Target, the RelE toxin of a bacterial toxin-antitoxin module: MSYRIELTKQAERSFGLIMKSQPDMGLRIAHAIDTIASDPSTGVPLKGTLKGLSKYRVGPYRIIYEIHHARLLVVVIDIGHRKEIYR

Starting binder, a nanobody: QVQLQESGGGLVQAGGSLRLSCAASGSTSSIRIMGWYRQAPGKLRELVAAIFSWDFTNYADSVKGRFTISRDNAKNTVYLQMNSLKAEDTAVYYCNARNISNPGGDDYWGQGTQVTVSS

Backbone model:
Amino acid sequence: MSYRIELTKQAERSFGLIMKSQPDMGLRIAHAIDTIASDPSTGVPLKGTLKGLSKYRVGPYRIIYEIHHARLLVVVIDIGHRKEIYR
Amino acid sequence: QVQLQESGGGLVQAGGSLRLSCAASGSTSSIRIMGWYRQAPGKLRELVAAIFSWDFTNYADSVKGRFTISRDNAKNTVYLQMNSLKAEDTAVYYCNARNISNPGGDDYWGQGTQVTVSS
């Protein structure tokens, strides 16, 4: 049974930018989100200050998400490049 | 096998509005992205708007604020509300549906519907 997907505003912004600049990568990330909806345990649980979240890698990107089992809901928190230099 | 039927195109005055519809039939349960592309004479086909099964929407910069994509899951139909139409919006509009069960996926195209904006 598939979980519902919701994106945070940050995740939506990040996904939108990827879809514009790298449409093929955006489709790969969309495929990964669909995979997570079908089996949220497929990602890797995070530890420490990020405990309660999971990550799923797509090439140079990672999807950070939270699983709400009781609601059958996955919230995608952010989508980001693993190695980035930002200002 | 997915079949897409567009409707709602036609001739409209600049500043006017049109609503395109695209009804999907066949094996639609695996479709995760539906959207609209357009092609003007002598130009490449370009994305106009797309909507994902999780309600994320993506628009070309040239149509943001004027066009709205929406869907009705009960009818397997997507709509493109086009407001404040301009001459440069004149094109054949194609519905597209995409299966993303694998990274390459399959996509399906409608026959196209003509939108002509007169001054």

Every structure and every effect on binding described here is a model's computed estimate, plausible perhaps, but never tested at the bench. Residues are numbered sequentially along each chain.

### Step 1: N102Y and P103I

Substitution set N102Y, P103I: predicted to underperform the template, meaning the best design so far, by a wide margin. Both positions sit in the binder's CDR3. In the template, N102 only grazes H31 on a target helix, while P103 rests against that same histidine. With both changed, the model settles on no reliable placement, so the new contacts can't be read. One possible reason is bulk: tyrosine is much larger than asparagine and may not fit here. The pair can't be separated, and the template stays as it is.

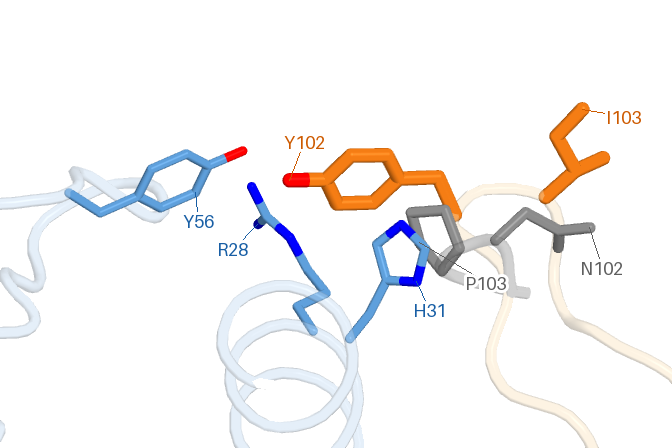
Close-up of N102Y and P103I near target residues R28, H31 and Y56, with the old side chains in gray, the new ones in orange and the target's residues in blue. Each close-up shows one of several predicted models, with close polar atoms joined by dashes; a bond that most other predictions lack is treated as absent in the text.

### Step 2: I100T and P103I

When I100T and P103I are introduced together, the complex with the target is predicted to be weaker. I100 is a CDR3 residue whose greasy side chain lies against the target's A30 and H31, and whose backbone hydrogen-bonds to H31. P103 also touches H31. The variant gets no dependable pose, so what replaces these contacts is unknown. Threonine is smaller and more polar than isoleucine, which plausibly costs hydrophobic contact with A30, though P103I may share the blame. The template is kept.

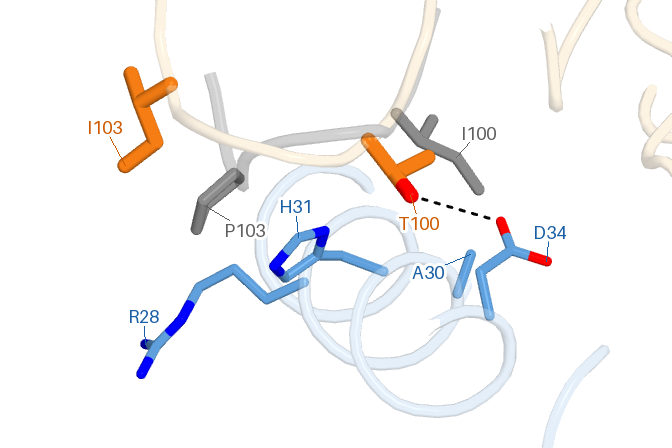
Close-up of I100T and P103I, with target residues R28, A30, H31 and D34.

### Step 3: F52L and S101A

From what the model says, F52L with S101A likely diminishes binding, and strongly. F52, in CDR2, lays its aromatic ring against the target's F15 and M19, two hydrophobic helix residues. S101, in CDR3, hydrogen-bonds to H31 through its backbone. Neither new residue can be placed with confidence. Leucine is still hydrophobic but lacks the flat ring, so it may cover F15 and M19 less well. Alanine keeps a backbone, so S101A need not remove the hydrogen bond in principle. The template carries on unchanged.

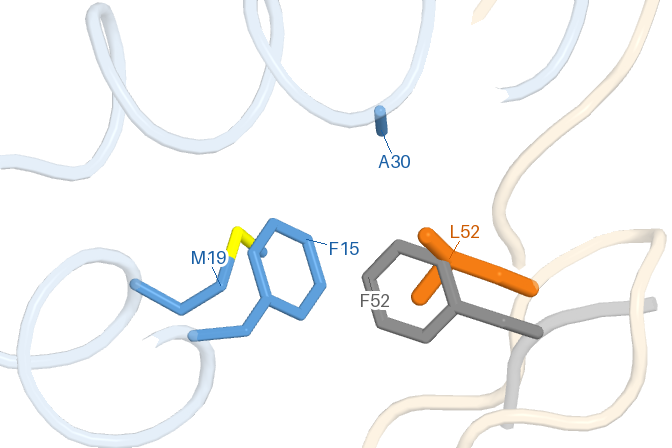
Close-up of F52L, with target residues F15, M19 and A30.

### Step 4: R32G and N58G

Given R32G and N58G, the variant is expected to fall far short of the template in binding the target. R32, in CDR1, is positively charged and forms a salt bridge with the target's D34, also packing against it. N58, in CDR2, merely brushes M19. Glycine has no side chain, so R32G removes any means of pairing with D34's negative charge, a likely reason for the drop. The model gives no trustworthy pose, and N58G may contribute too. The template stands.

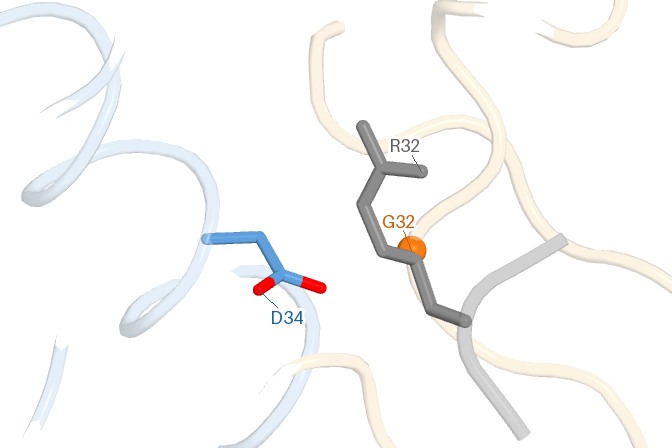
Close-up of R32G, with target residue D34.

### Step 5: N58L and N102D

The binder bearing N58L and N102D is predicted to stick to the target better than the template. At position 58 in CDR2, a polar asparagine that scarcely met M19 gives way to a leucine that packs on both M19 and K20. At 102, aspartate makes the same glancing contact with H31 as asparagine did. Y59 gains a backbone hydrogen bond to K20, while P103 loses its contact with H31. A hydrophobic side chain suits M19, so L58 is the more visible candidate for the gain, but the two substitutions are not isolated. Both are carried forward into the new template.

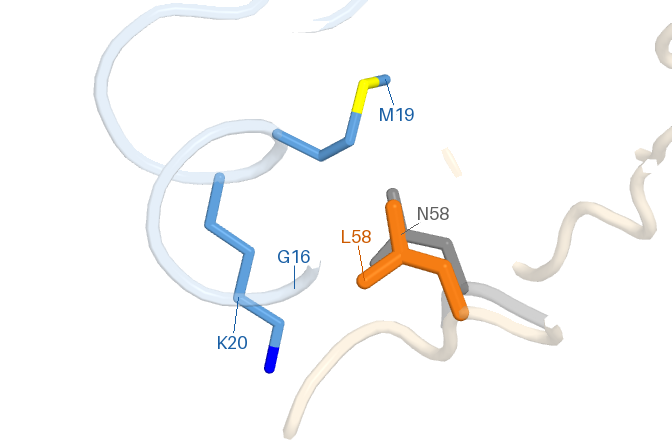
Close-up of N58L, with target residues G16, M19 and K20.

### Step 6: Y59F and R98Y

In silico, Y59F with R98Y should lower affinity for the target. Y59 meets K20 through its backbone, and F59 keeps that hydrogen bond, as expected for a bond that doesn't involve the side chain. R98, in CDR3, packs on the target's L27, and so does Y98. On paper, then, the listed contacts survive intact, and they don't explain the predicted loss. The template keeps Y59 and R98.

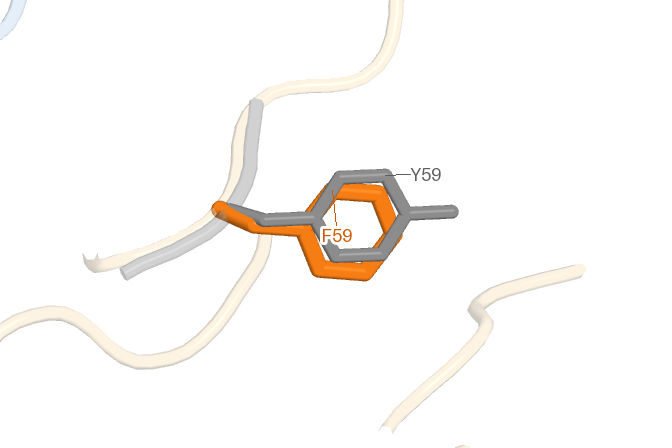
Close-up of Y59F, where no target residue lies close enough to be drawn.

### Step 7: F56W and P103L

Substitution set F56W, P103L: predicted to underperform the template by a large margin. F56, in CDR2, packs on the target's E12 and F15. W56 keeps both, reaches L7 and adds a hydrogen bond to E12. Position 103 has no steady contact before or after. The losses lie next door: W54 leaves L7, L58 leaves K20, and Y59 gives up its backbone hydrogen bond to K20. Tryptophan is bulkier than phenylalanine and may crowd these neighbors, so local gains need not mean a better interface. The template is retained.

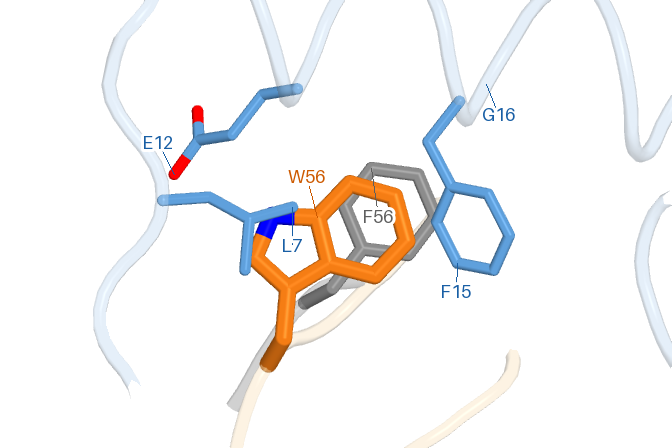
Close-up of F56W, with target residues L7, E12, F15 and G16.

### Step 8: S53D and W54F

When S53D and W54F are introduced, the complex with the target is predicted to be weaker. W54, in CDR2, fills a hydrophobic patch made by I5 and L7 on target strands and F15, A30 and I33 on helices. F54 touches all five as well, but with a smaller ring, and so perhaps with less surface. S53 only skims D34, and D53 has no steady contact. An added negative charge near D34 would also be unfavorable. Either change could matter, and neither enters the template.

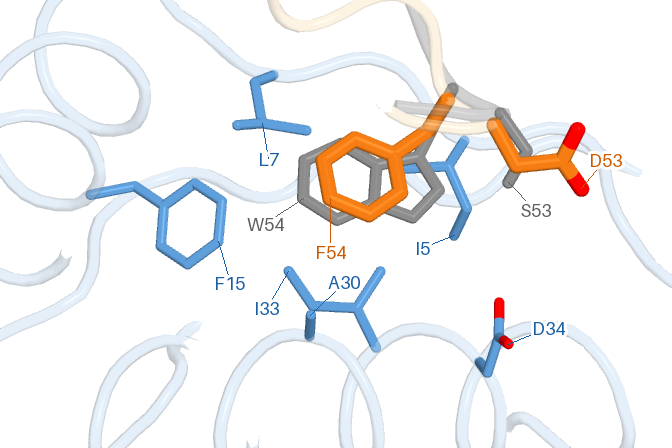
Close-up of W54F and S53D, with target residues I5, L7, F15, A30, I33 and D34.

### Step 9: W54E and F56V

From what the model says, W54E with F56V likely diminishes binding, by a large amount. The template's W54 is buried against I5, L7, F15, A30 and I33, and F56 lies on E12 and F15. The variant has no pose worth trusting. Still, glutamate would bring a negative charge to a greasy patch, a poor match of polarity, while valine is smaller than phenylalanine and has no ring. Both changes weaken the hydrophobic character of CDR2, and their shares can't be told apart. The template remains.

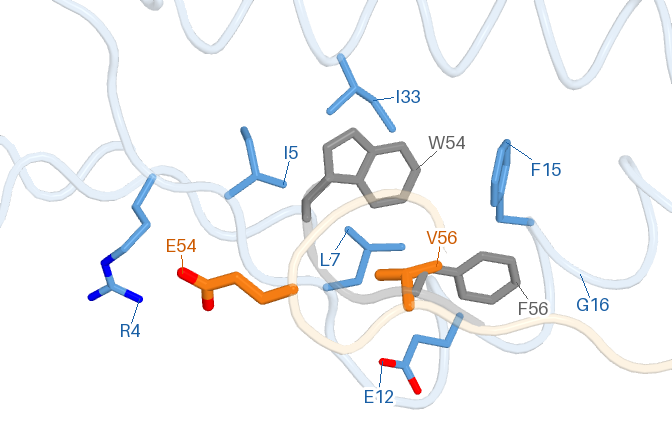
Close-up of W54E and F56V laid onto the template's pose, with target residues R4, I5, L7, E12, F15, G16 and I33.

### Step 10: S53K and R98K

Given S53K and R98K, the variant is expected to surpass the template in binding the target. The direct contacts would not suggest it: K53 has no steady partner, where S53 brushed D34, and K98 lets go of L27, which R98 had packed on. Nearby, R32 keeps its salt bridge with D34 but no longer packs on it, and W54 gains a hydrogen bond to D34. That new bond may help, but the contacts don't settle the matter. K53 and K98 both join the template.

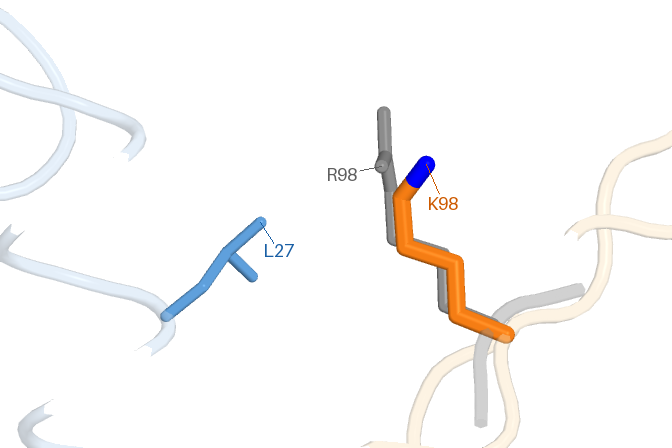
Close-up of R98K, with target residue L27.

### Step 11: W54F and D107N

The binder bearing W54F and D107N is predicted to stick to the target much worse than the template. W54 now has two roles: it packs on I5, L7, F15, A30 and I33, and it hydrogen-bonds to D34. Phenylalanine is smaller and its side chain can't hydrogen-bond in that way, so a loss there is a reasonable inference. D107, late in CDR3, has no steady target contact. The model finds no firm placement for the variant, and the template is unchanged.

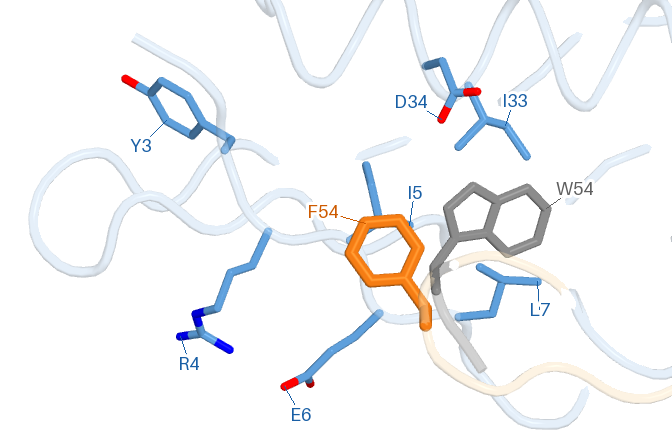
Close-up of W54F laid onto the template's pose, with target residues Y3, R4, I5, E6, L7, I33 and D34.

### Step 12: L58I and D102N

In silico, L58I with D102N should lower affinity for the target. L58 packs on M19 and K20, whereas I58 keeps only M19. The two side chains are equally greasy but differently shaped, and the isoleucine may simply cover less of K20. At 102, asparagine grazes H31 just as aspartate does, although it gives up the negative charge. The lost K20 contact is the clearest difference, yet D102N can't be excluded. The template keeps L58 and D102.

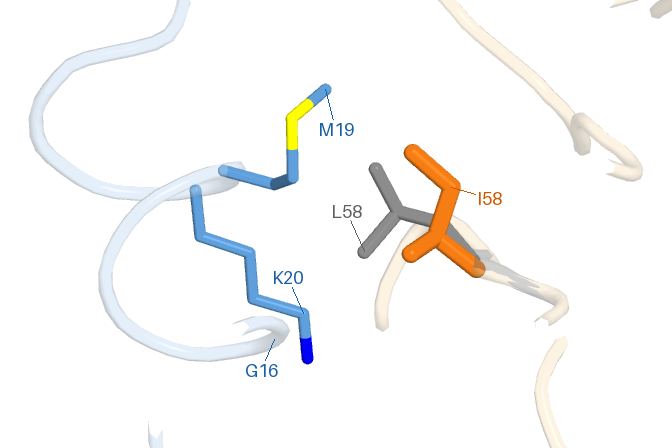
Close-up of L58I, with target residues G16, M19 and K20.

### Step 13: W54M and L58Q

Substitution set W54M, L58Q: predicted to underperform the template by a wide margin. W54 covers the I5, L7, F15, A30 and I33 patch and hydrogen-bonds to D34. L58 packs on M19 and K20. No confident placement emerges for the replacements. Methionine is hydrophobic but has no aromatic ring, and glutamine puts a polar group where a greasy one met M19. Both are plausible sources of loss, and the pair doesn't divide the cost between them. The template goes on as before.

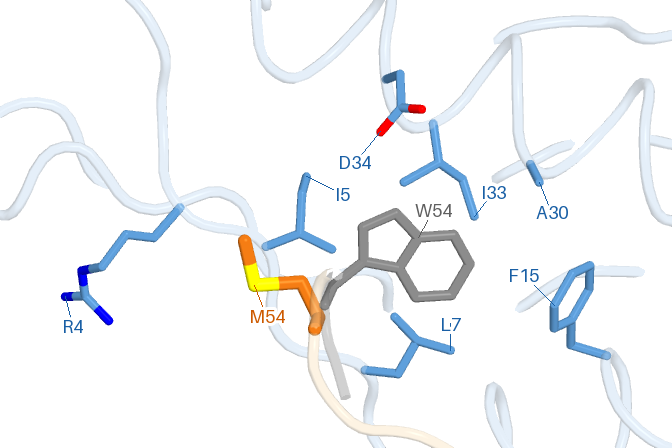
Close-up of W54M laid onto the template's pose, with target residues R4, I5, L7, F15, A30, I33 and D34.

### Step 14: F56L and S101L

When F56L and S101L are introduced, the complex with the target is predicted to be much weaker. L56 still packs on E12 and F15, and L101 grazes H31 as S101 did. The visible damage is elsewhere in CDR2, where F52 loses M19 and L58 loses K20. Leucine lacks the ring of phenylalanine, which may leave F15 less well covered, but S101L could also contribute. The template holds on to F56 and S101.

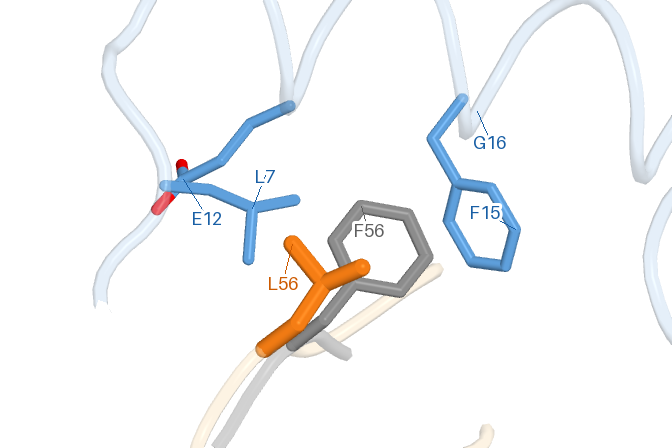
Close-up of F56L, with target residues L7, E12, F15 and G16.

### Step 15: R32K and F56Y

From what the model says, R32K with F56Y likely diminishes binding. K32 preserves the positive charge, and with it the salt bridge to D34, and it packs there too. Y56 stays on E12 and F15, and its side chain adds a hydrogen bond to the backbone of G16. Against these, W54 loses both its contact with L7 and its hydrogen bond to D34. Those losses at W54 may outweigh the new bond, but which substitution causes them is unclear. The template is kept.

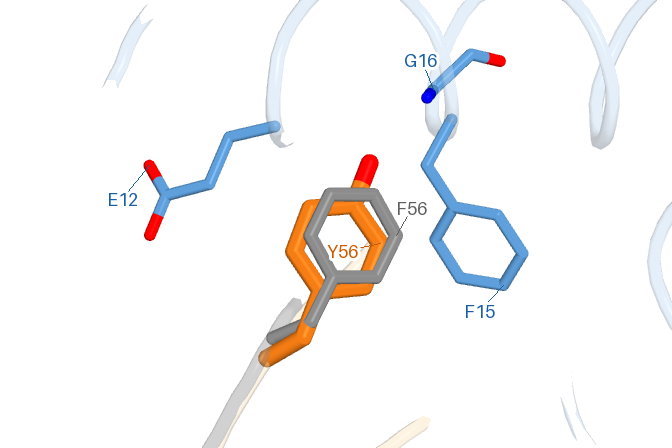
Close-up of F56Y, with target residues E12, F15 and G16.

### Step 16: F56Y and I100L

Given F56Y and I100L, the variant is expected to fall far short of the template in binding the target. Y56 again gains a side-chain hydrogen bond to the backbone of G16. L100 packs on L27, A30 and H31, where I100 packed on H31 alone, and the backbone bond to H31 persists. R32 also packs on D34 once more. But W54 loses L7 and its bond to D34, and L58 loses K20. The CDR2 losses may explain the result, without showing which change is responsible. The template stays put.

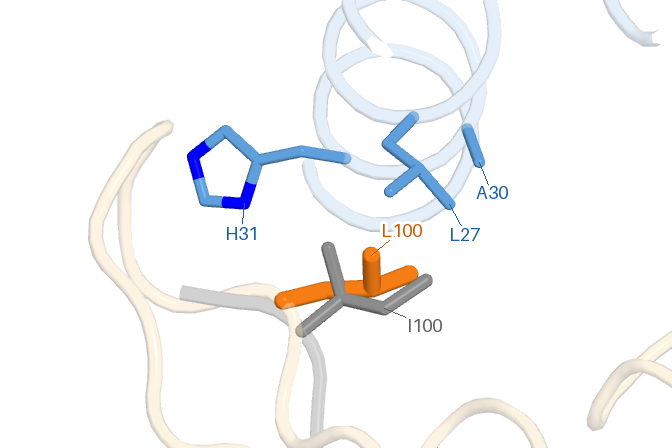
Close-up of I100L, with target residues L27, A30 and H31.

### Step 17: K53S and D102N

The binder bearing K53S and D102N is predicted to stick to the target about as well as the template. Neither S53 nor K53 has a steady contact, and N102 grazes H31 much as D102 does. Around them the changes run both ways: W54 loses its hydrogen bond to D34, while R32 packs on D34 again and P103 returns to H31. These may roughly cancel. The template keeps K53 and D102.

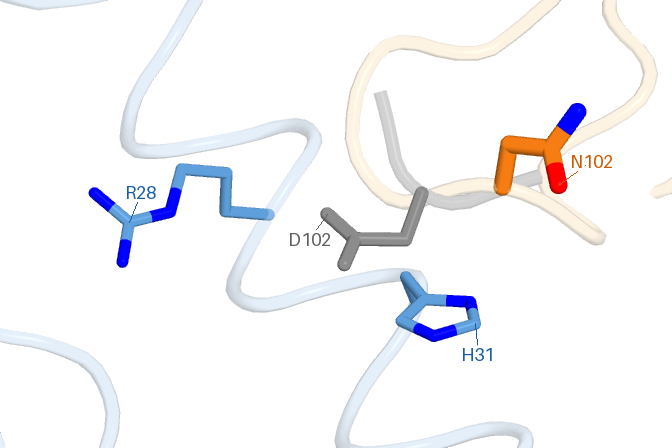
Close-up of D102N, with target residues R28 and H31.

### Step 18: W54F and I100T

In silico, W54F with I100T should lower affinity for the target considerably. W54 supplies the large hydrophobic contact with I5, L7, F15, A30 and I33, plus the bond to D34. I100 packs on H31 and hydrogen-bonds to it through its backbone. The variant's pose is too uncertain to read. A smaller ring at 54 and a more polar side chain at 100 both reduce hydrophobic surface, a likely but unapportioned cause. Neither is adopted.

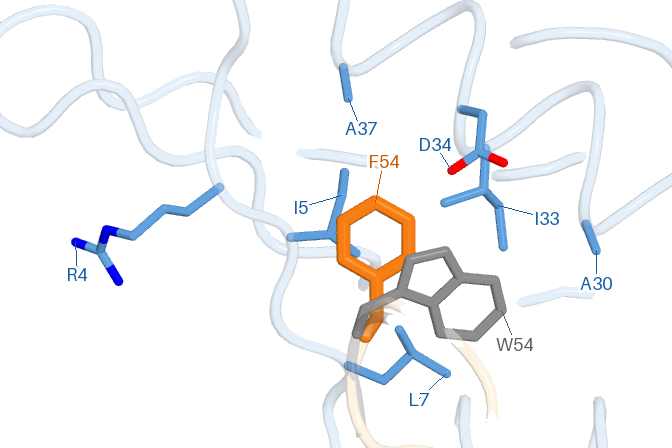
Close-up of W54F laid onto the template's pose, with target residues R4, I5, L7, A30, I33, D34 and A37.

### Step 19: I100L and P103G

Substitution set I100L, P103G: predicted to outperform the template. L100 packs on L27, A30 and H31, a broader hydrophobic contact than I100 made with H31 alone, though the backbone hydrogen bond to H31 is gone. Position 103 has no steady contact either way. D102, unchanged itself, now hydrogen-bonds to H31. The wider reach of L100 is a plausible reason for the gain, but glycine is more flexible than proline and may also help the loop settle. Both substitutions are carried forward.

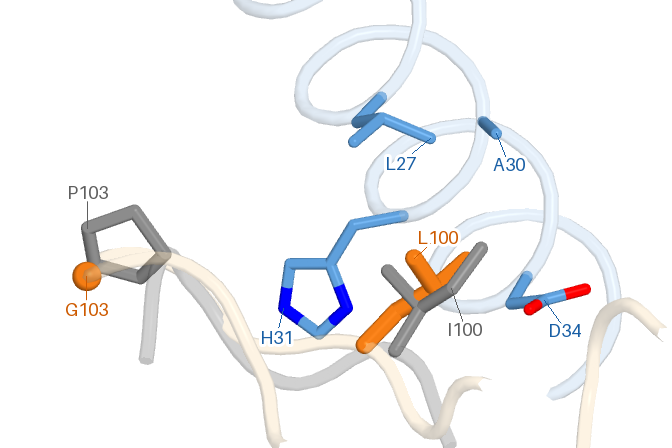
Close-up of I100L and P103G, with target residues L27, A30, H31 and D34.

### The final design

The last template is the best design overall, predicted to bind far better than the starting nanobody. It carries S53K, N58L, R98K, I100L, N102D and P103G.

Final binder: QVQLQESGGGLVQAGGSLRLSCAASGSTSSIRIMGWYRQAPGKLRELVAAIFKWDFTLYADSVKGRFTISRDNAKNTVYLQMNSLKAEDTAVYYCNAKNLSDGGGDDYWGQGTQVTVSS

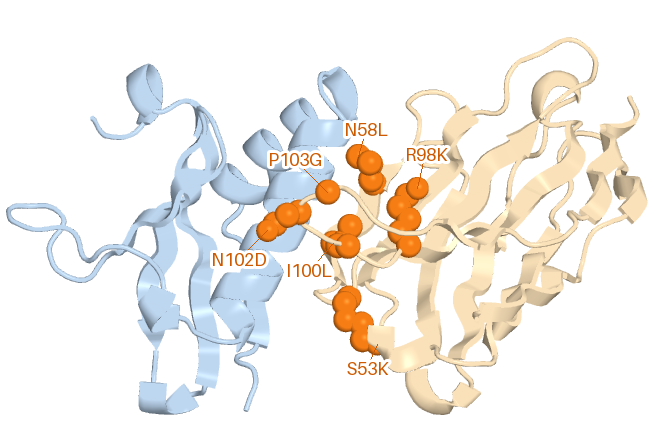
The whole final complex, with the target in pale blue, the binder in pale orange and the side chains that differ from the start as orange spheres.

### What this target wants from a binder

The predictions favor a hydrophobic CDR2 framed by a few well-placed charges. Position 54 carries the center: tryptophan covers I5, L7, F15, A30 and I33, and phenylalanine, methionine and glutamate all accompany predicted losses. Phenylalanine is likewise favored at 52, over F15 and M19, and at 56, over E12 and F15. At 56, even tryptophan and tyrosine, which add hydrogen bonds, come with weaker predictions. Position 58 favors leucine against M19; glycine, glutamine and isoleucine all fare worse. Each of these changes had a partner, so the lessons are consistent rather than isolated.

At 32, a positive charge answers D34. Arginine is favored, since glycine abolishes the pairing, while the lysine result is clouded by F56Y. D61 forms a salt bridge with K20 in the final model and was never varied.

In CDR3, position 100 favors a greasy side chain toward L27, A30 and H31. Leucine does well beside G103 but not beside Y56, and threonine does poorly in both pairings. At 102, aspartate ends up bonded to H31, though asparagine once matches it; tyrosine is best avoided. Glycine at 103 appears only in the last gain, whereas isoleucine and leucine there appear only in losses. K53 and K98 arrive together without steady contacts of their own, so their value remains open.

Above all, the predictions warn against polar or undersized side chains in the CDR2 patch, and against judging a substitution by its own new contacts while its neighbors lose theirs.